# Binding an exposed strand edge on RuvC

An exposed β-strand offers backbone hydrogen bonds that water satisfies perfectly well, so a binder has to pair with it and also fit the mixed polar and nonpolar surface alongside. That is the problem on RuvC, the bacterial endonuclease that resolves Holliday junctions, here from Pseudomonadota.

Target sequence: MRILGIDPGLRVTGFGVIDVSGHQLAYVASGVIKTPTADLPTRLGTIYDGVSTLIREHTPDQAAIEKVFVNVNPQSTLLLGQARGAAICGLVSGGLPVAEYTALQLKQAVVGYGRATKEQMQEMVARLLSLSGRPGTDAADALGMAICHAHGGNTLNTLGGIAPALAKKGLRVRRGRLVG

Starting minibinder, 69 residues: MSLEERAPEYFRRALEDLERGERVGGEEFREFLAAVDPDDPSRSPNPNIVQYPTEEQLRRWARRYLALQ

This is the structural model for those sequences.
């Protein structure tokens, strides 16, 4: 199974591609989509086209993307949400199921505990994928999204069960999927 | 100086970075690959995509271009 992870950003969108076989993770590709110095529609189109190209080149089976959360600056939140929307449209138009994860879920899946520095994320991604060098920050977060999905989404689907922490509570906790 | 004349230096630097466990490749190096080998299957057709080379790809490209010297 191949997973495409996306770390959305208006200027720079990170991507990471991994292969999952049982519990083994293998690096396929990573990098970024850079948008030009241009108006917003052109930048959003660049993100969409970039995602579409990645799907054609790597033929992933599933996608994972970071959730956007509101911060104290509504304008930057809106711009990030638009960039994320363009990426999601590219993923959906490419026929991929899209899973969403929070920054906390990402850090727990990759580093194992709450607060992680960007360097710690880069180092753990490199170790989990047996890379000789650390990926860039945006690519590391994107690879982390793919790893996060491999641990949570794949285990859930393969076993036909519930994530271990949620199973003990009799619930699944996901946006739009949590039903008591 | 042309990109072709700079190719051996780019590949030597990239291999040295790889052996140190450092981040491999730069924007200038990727621009060079686009100019010298447009048919490389590992190169993205989208100019806005900057894909990081794998260690295997880098060693394969380095051997190819250094052998042309």
């Amino acid at each position: 199974m191949r997973i495409l992870g996306i770390d959305p950003g208006l200027r720079v969108t990170g991507f990471g591609v991994i292969d999952v076989s049982g519990h083994q993770l293998a690096y396929v590709a990573s990098g970024v989509i850079k948008t030009p110095t241009a108006d917003l529609p052109t930048r959003l189109g660049t993100i969409y086209d970039g995602v579409s190209t990645l799907i054609r080149e790597h033929t992933p089976d599933q996608a994972a993307i970071e959730k956007v959360f509101v911060n104290v600056n509504p304008q930057s939140t809106l711009l990030l949400g638009q960039a994320r929307g363009a990426a999601i449209c590219g993923l959906v138009s490419g026929g991929l199921p899209v899973a969403e994860y929070t920054a906390l879920q990402l850090k727990q899946a990759v580093v194992g505990y709450g607060r992680a520095t960007k360097e710690q994320m880069q180092e753990m991604v490199a170790r989990l994928l047996s890379l000789s060098g650390r990926p860039g920050t945006d690519a590391a977060d994107a690879l982390g999204m793919a790893i996060c999905h491999a641990h949570g989404g794949n285990t859930l689907n393969t076993l036909g069960g519930i994530a271990p922490a949620l199973a003990k509570k009799g619930l699944r906790v996901r946006r739009g999927r949590l039903v008591g | 100086m042309s990109l072709e004349e700079r190719a051996p230096e780019y590949f030597r630097r990239a291999l040295e970075d790889l052996e140190r466990g450092e981040r491999v490749g730069g924007e200038e190096f990727r621009e060079f690959l686009a100019a010298v080998d447009p048919d490389d299957p590992s190169r993205s057709p989208n100019p806005n995509i900057v894909q990081y080379p794998t260690e295997e790809q880098l060693r394969r490209w380095a051997r190819r271009y250094l052998a042309l010297q």

All structures and binding outcomes here are computed predictions, and none has been measured.

At the start, binder Asn48, Val50 and Tyr52 pair their backbones with target Lys34, Val32 and Ser30, while binder Ile49 sits against target Phe15, Gly50, Thr53 and Leu54. Each design mutates the current lead, initially this sequence, and is compared with it. Residues belong to the binder unless assigned to the target.

## The paired strand and its flanks

The first design combines G21T and Q51N. Loop residue Gly21 grazes target residues 132–134; Gln51, on the strand, lies against target Phe15 and Ala29 and hydrogen-bonds to target His58. For this pair, predicted binding is steady, and neither mutation is kept. Thr21 finds no lasting contact, the shorter Asn51 only skims the target, and the binder shifts, losing Glu27's salt bridge to target Lys34. The contacts do not explain why this costs so little.

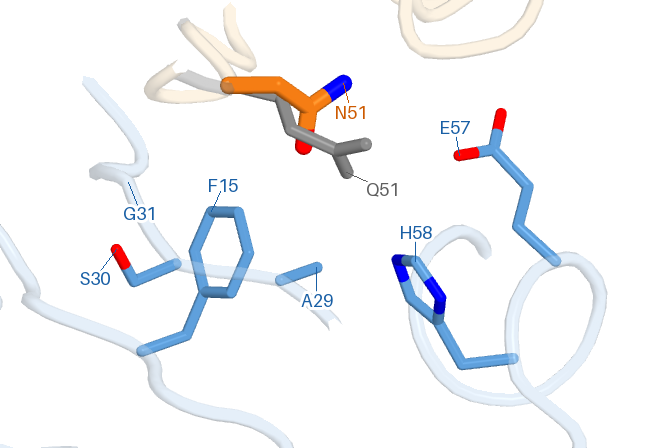
Q51N near target Phe15, Ala29 and His58, with the old side chain gray, the new one orange and target residues blue. These views use one predicted model apiece and draw its polar contacts as dashes; a bond that most other predictions lack is treated as absent in the text.

E55N changes a glutamate in the third helix that just brushes target Ser132. The prediction moves in neither direction, so the lead stands. Asn55 rests against that serine and hydrogen-bonds to it, perhaps gaining no more than it gives up with water.

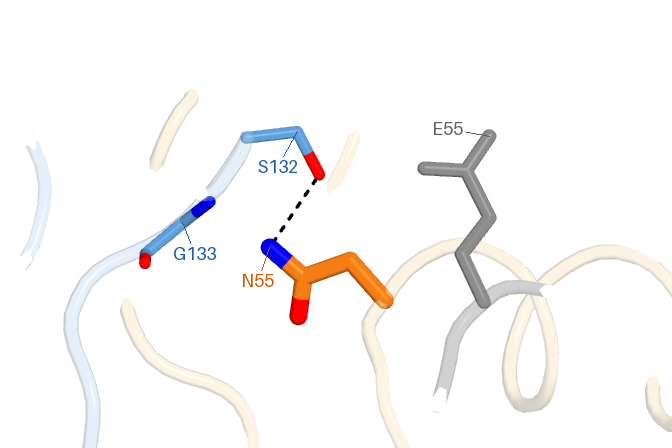
E55N beside target Ser132 and Gly133.

N46S and T54L alter the loops on either side of the strand, where Asn46 hydrogen-bonds to target Thr53 and Thr54 leans on target Tyr27. In the model this looks like a step backward. The binder cannot be placed reliably, leaving no new contacts to interpret and no way to blame either mutation alone.

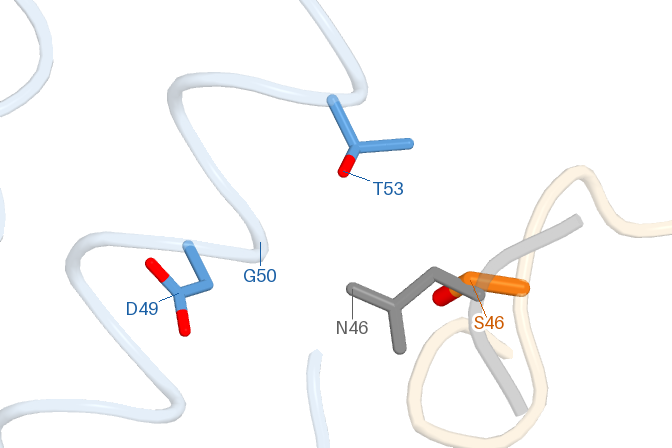
N46S with target Asp49, Gly50 and Thr53.

Next come G26L and Q51H. Gly26, in the second helix, has no regular partner, while Gln51 meets target Phe15, Ala29 and His58. Predicted binding goes up sharply, and this becomes the current lead. Leu26 lies along target Gly133, Arg134 and Pro135, pairing its backbone with the arginine's. His51 stays on target Phe15 and hydrogen-bonds to target Glu57 and His58. Arg23 also gains a salt bridge to target Glu123, although Glu27 loses its own. The binder seems to acquire a second grip beside the strand, but the credit cannot be divided between the mutations.

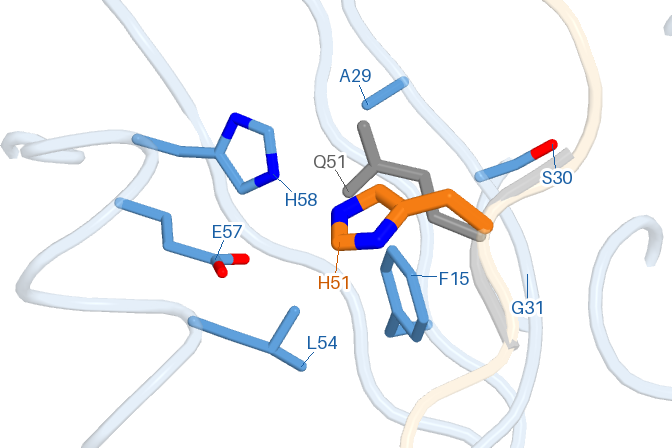
Q51H among target Phe15, Leu54, Glu57 and His58.

## The loop leading into the strand

N46R replaces the asparagine that touches and hydrogen-bonds to target Thr53. For this variant, predicted affinity declines. Arg46 still touches the threonine but without the hydrogen bond, and Ser44 loses its bond to target Glu57. A long, positive side chain may unsettle this loop's fit against the target helix.

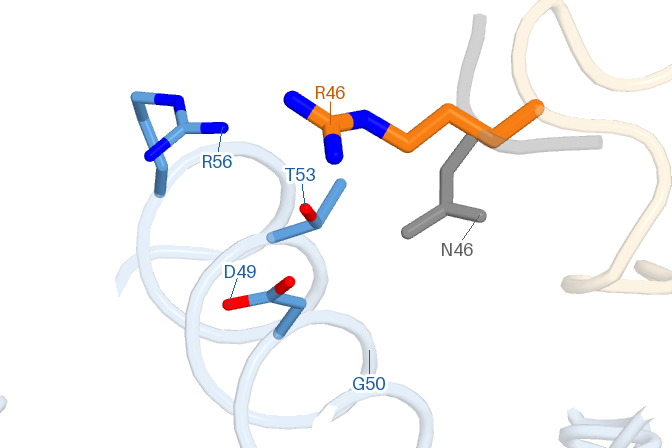
N46R near target Asp49, Thr53 and Arg56.

P45Y puts a large aromatic ring in place of a proline that scarcely reaches target Glu57. For P45Y, modelled binding is much lower. Tyr45 finds no stable partner, the binder moves, and distant Arg23 lets go of target Glu123, Ala126 and Leu131. Accommodating tyrosine may tilt the binder at the expense of its other grip.

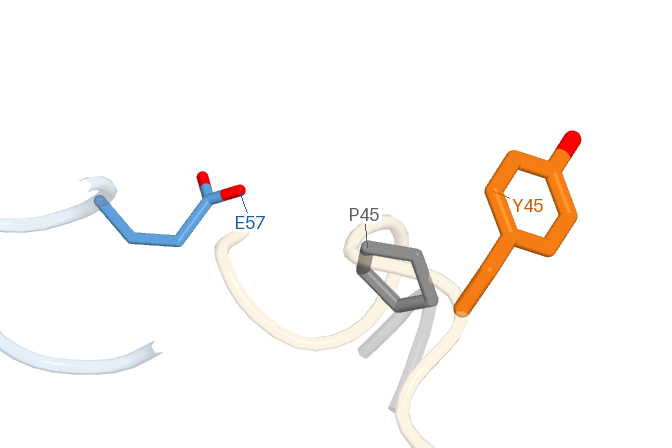
P45Y beside target Glu57.

N48T changes the residue that pairs with the backbone of target Lys34 and rests on target Thr46. The predicted direction is steeply downward. Thr48 keeps both interactions, and the only loss is Arg23's packing against target Ser132, so the contacts explain little. Possibly a β-branched side chain strains the backbone just before the strand.

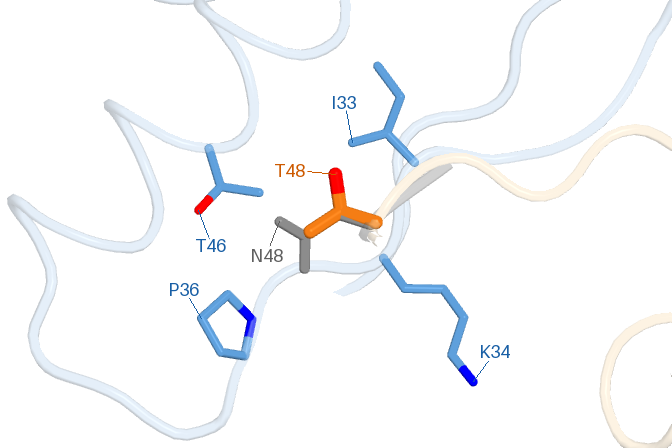
N48T with target Ile33, Lys34, Pro36 and Thr46.

## The target's 130–136 loop and the neighbouring strand

G25F adds a ring to a loop glycine that lightly touches target Arg134. The mutant looks like a long step backward in the prediction. Phe25 does settle against that arginine, but the loop may need a conformation, or a close approach, that glycine allows and phenylalanine does not.

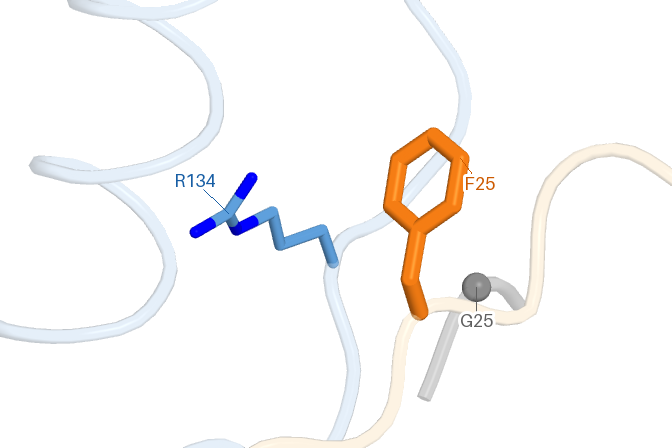
G25F beside target Arg134.

H51Y and Y52F exchange adjacent rings. His51 touches target Phe15 and bonds to target Glu57 and His58; Tyr52 spans target Ser30, Gly31, Pro135, Gly136 and Ala139. Computed binding goes down. Tyr51 keeps the hydrogen bonds and packs more widely, while Phe52 gains target Val32 but leaves target Pro135 and Gly136. Either the added bulk at 51 or the missing hydroxyl at 52 could be responsible.

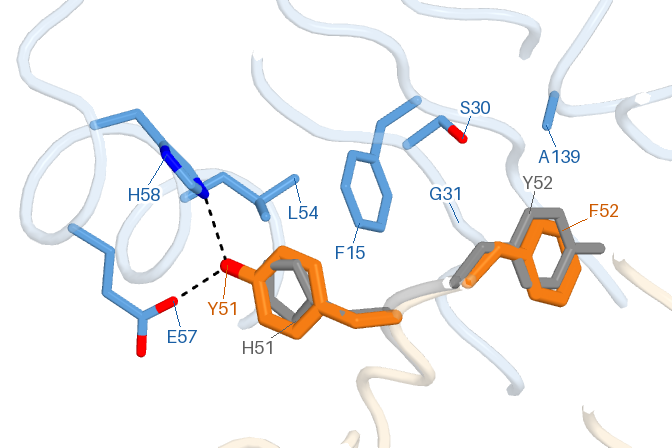
H51Y and Y52F among target Phe15, Ser30, Glu57, His58 and Ala139.

L18D and L26D turn leucines into acids. Leu18, in the first helix, grazes target Ser132, and Leu26 covers target residues 133–135. Predicted affinity declines severely, and no dependable placement of the binder emerges. Stripping water from a carboxylate where leucine packed would be costly, though either mutation might also disturb the binder's fold.

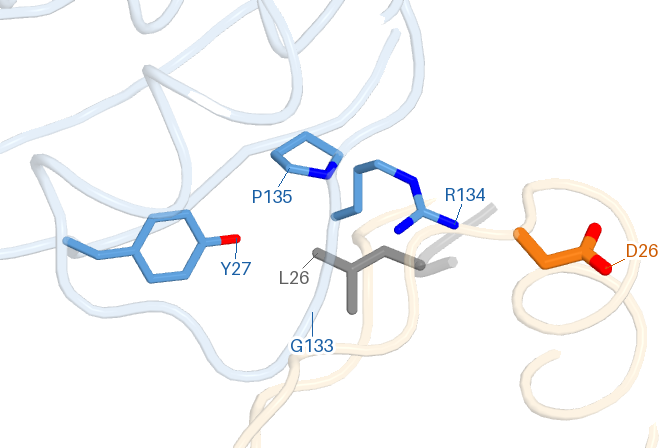
L26D laid onto the earlier design's pose, with target Tyr27, Gly133, Arg134 and Pro135.

E55N now appears in the lead carrying Leu26 and His51, where Glu55 lies against target Leu131 and Ser132 and hydrogen-bonds to the serine. For E55N here, predicted binding is higher, and the mutation joins the current lead. Asn55 keeps that packing and bonds to the backbone of target Ser130 and Ser132, while Arg23 gains contact with target Gly133. An amide can donate hydrogen bonds as well as accept them, which probably pays once this helix is seated against the loop.

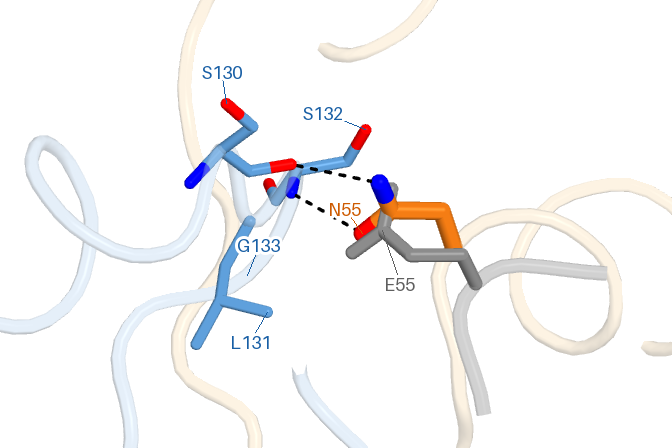
E55N with target Ser130, Leu131, Ser132 and Gly133.

V50L lengthens a strand residue that meets target Val32 through both backbone and side chain. The prediction shows no real movement, and valine stays. Leu50 preserves the pairing and also reaches target Lys34, apparently adding little.

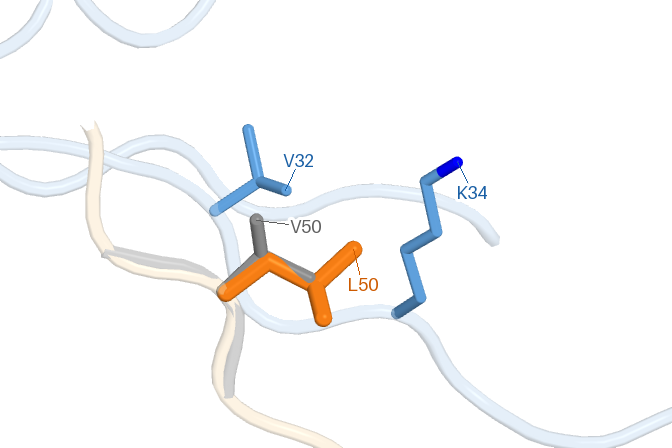
V50L beside target Val32 and Lys34.

R23V and V50A shorten side chains in both grips. Arg23 forms the salt bridge to target Glu123, bonds to the backbone of target Leu131 and touches target Ala126, Ser132 and Gly133; Val50 rests on target Val32. As modelled, this looks like a setback. Val23 touches target residues 132–134 but loses the polar interactions, and Ala50 retains only its backbone pairing. Arg30 also comes near the like charge of target Lys34. Any of these could contribute.

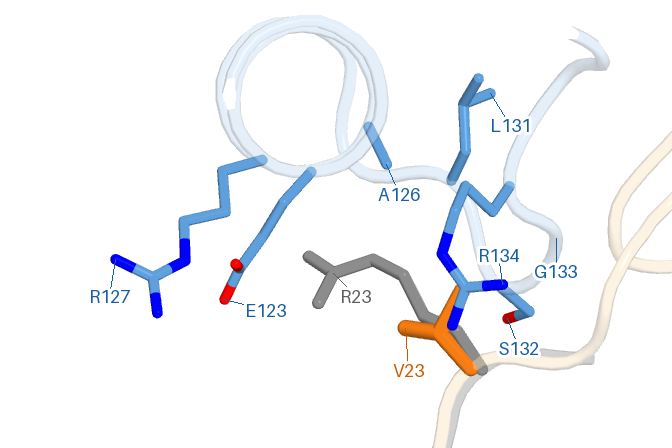
R23V near target Glu123, Ala126, Leu131 and Ser132.

## The two sides of the interface

N46D swaps the amide bonded to target Thr53 for an acid of similar shape. Predicted binding stays put, as does the lead. Asp46 touches the threonine without the hydrogen bond, suggesting that the bond is dispensable and that arginine's trouble lies in its size or positive charge.

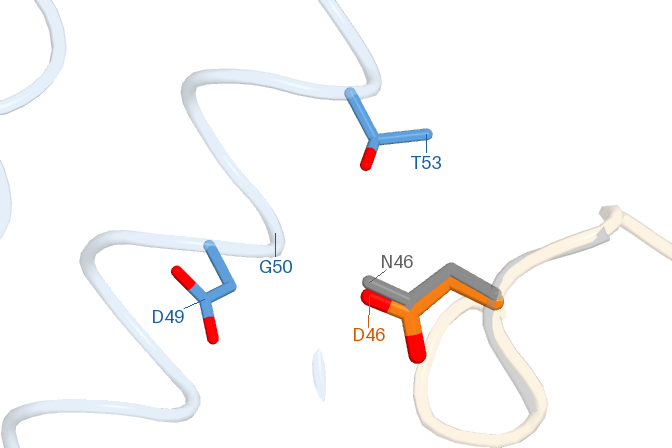
N46D with target Asp49, Gly50 and Thr53.

L26I and L58A alter the leucine covering target residues 133–135 and a third-helix leucine resting on target Ser132. For this variant, expected affinity declines steeply. Neither replacement maintains contact, and Leu18 and Arg23 lose interactions too. The leucines may seat the target loop together, with shape mattering as well as hydrophobicity, but their separate contributions are unresolved.

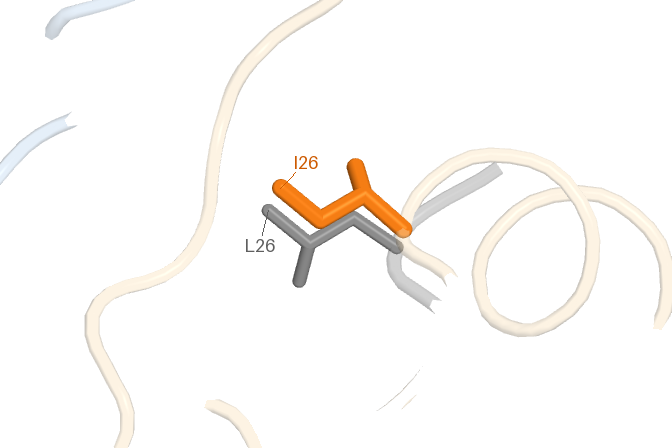
L26I, with the old binder laid onto the new pose.

N48G and V50L remove the side chain on target Thr46 and enlarge the one on target Val32. Computed binding is steady, and the pair is not adopted. Both backbone pairings survive; Gly48 loses its packing, Leu50 reaches target Lys34, and Tyr52 bonds to the backbone of target Gly136. Since V50L alone is neutral, the Asn48 side chain seems expendable, consistent with threonine's branching being the earlier problem.

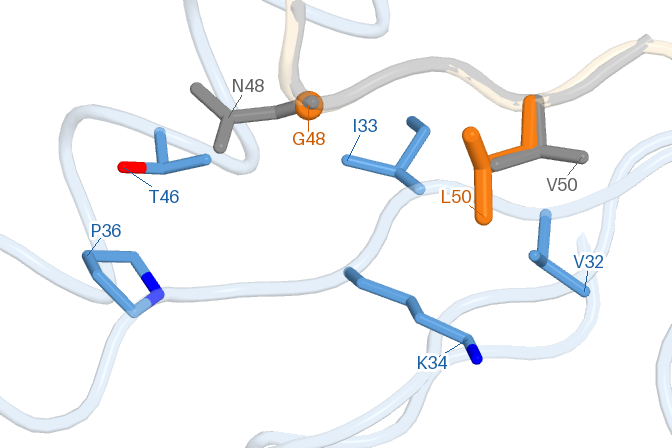
N48G and V50L with target Val32, Lys34 and Thr46.

Y52M and T54I change the loop after the strand. Tyr52 contacts target Ser30, Gly31, Pro135 and Ala139, while Thr54 now only brushes target Tyr27. This looks like a major step backward in the model. Met52 keeps its backbone pairing but loses target Pro135 and Ala139, and Ile54 settles on target Tyr27. Losing the ring that bridges the target's strand and loop is a plausible cause, although it is not isolated.

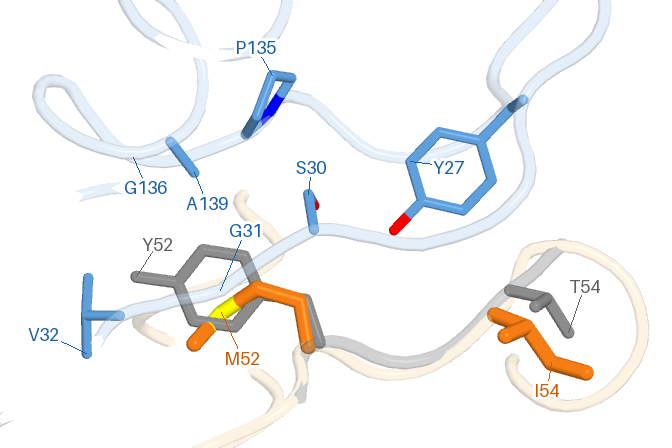
Y52M and T54I among target Tyr27, Ser30, Pro135 and Ala139.

P45H replaces the proline at the fringe of target Glu57. Predicted binding stays where it is, and proline is retained. His45 makes the same glancing contact, so proline itself appears unnecessary, and tyrosine's penalty may reflect its larger ring.

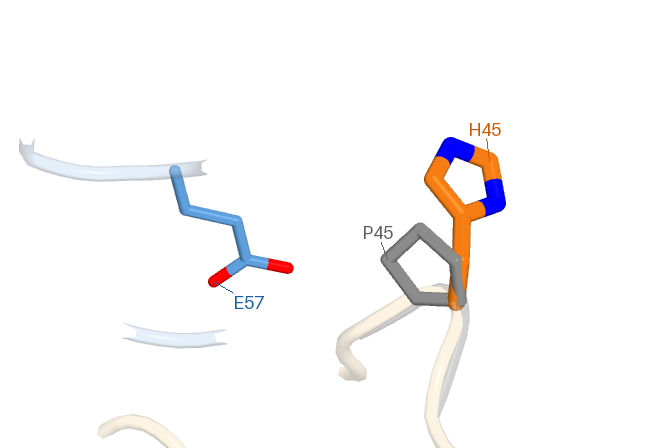
P45H beside target Glu57.

## The interface as a whole

The best design carries G26L, Q51H and E55N. It is predicted to bind far better than the start, with a confidently modelled interface.

Its sequence: MSLEERAPEYFRRALEDLERGERVGLEEFREFLAAVDPDDPSRSPNPNIVHYPTNEQLRRWARRYLALQ

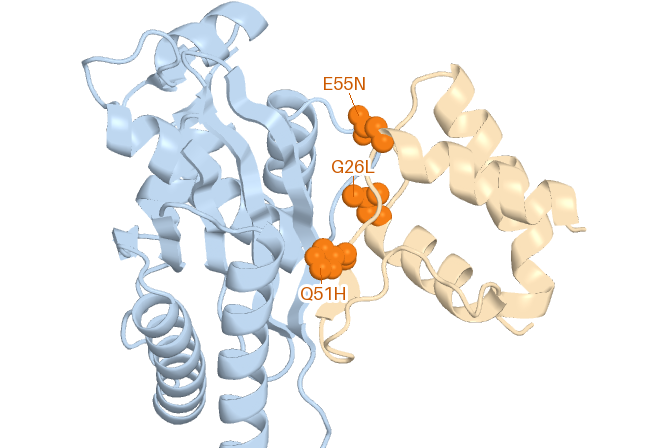
The whole final complex, with the target pale blue, the binder pale orange and side chains that differ from the start as orange spheres.

The predictions favor a binder that holds both RuvC's strand edge and its 130–136 loop. At the edge, positions 48, 50 and 52 supply backbone pairing, with valine or leucine at 50. Ile49, never varied, provides nonpolar packing, and His51 combines a compact ring on target Phe15 with hydrogen bonds to target Glu57 and His58. Tyr52 reaches across to the loop. There the favored arrangement has leucines at 18, 26 and 58, a long, positive Arg23 reaching target Glu123, and a short amide at 55 bonding to target backbone. Several of these preferences rest on paired mutations.

The predictions argue against phenylalanine at 25, tyrosine at 45, arginine at 46 and threonine at 48, and against combinations that charge or reshape the leucines, shorten Arg23 or replace Tyr52. They give little reward for extra contact alone, favoring side chains that let both grips sit in place together.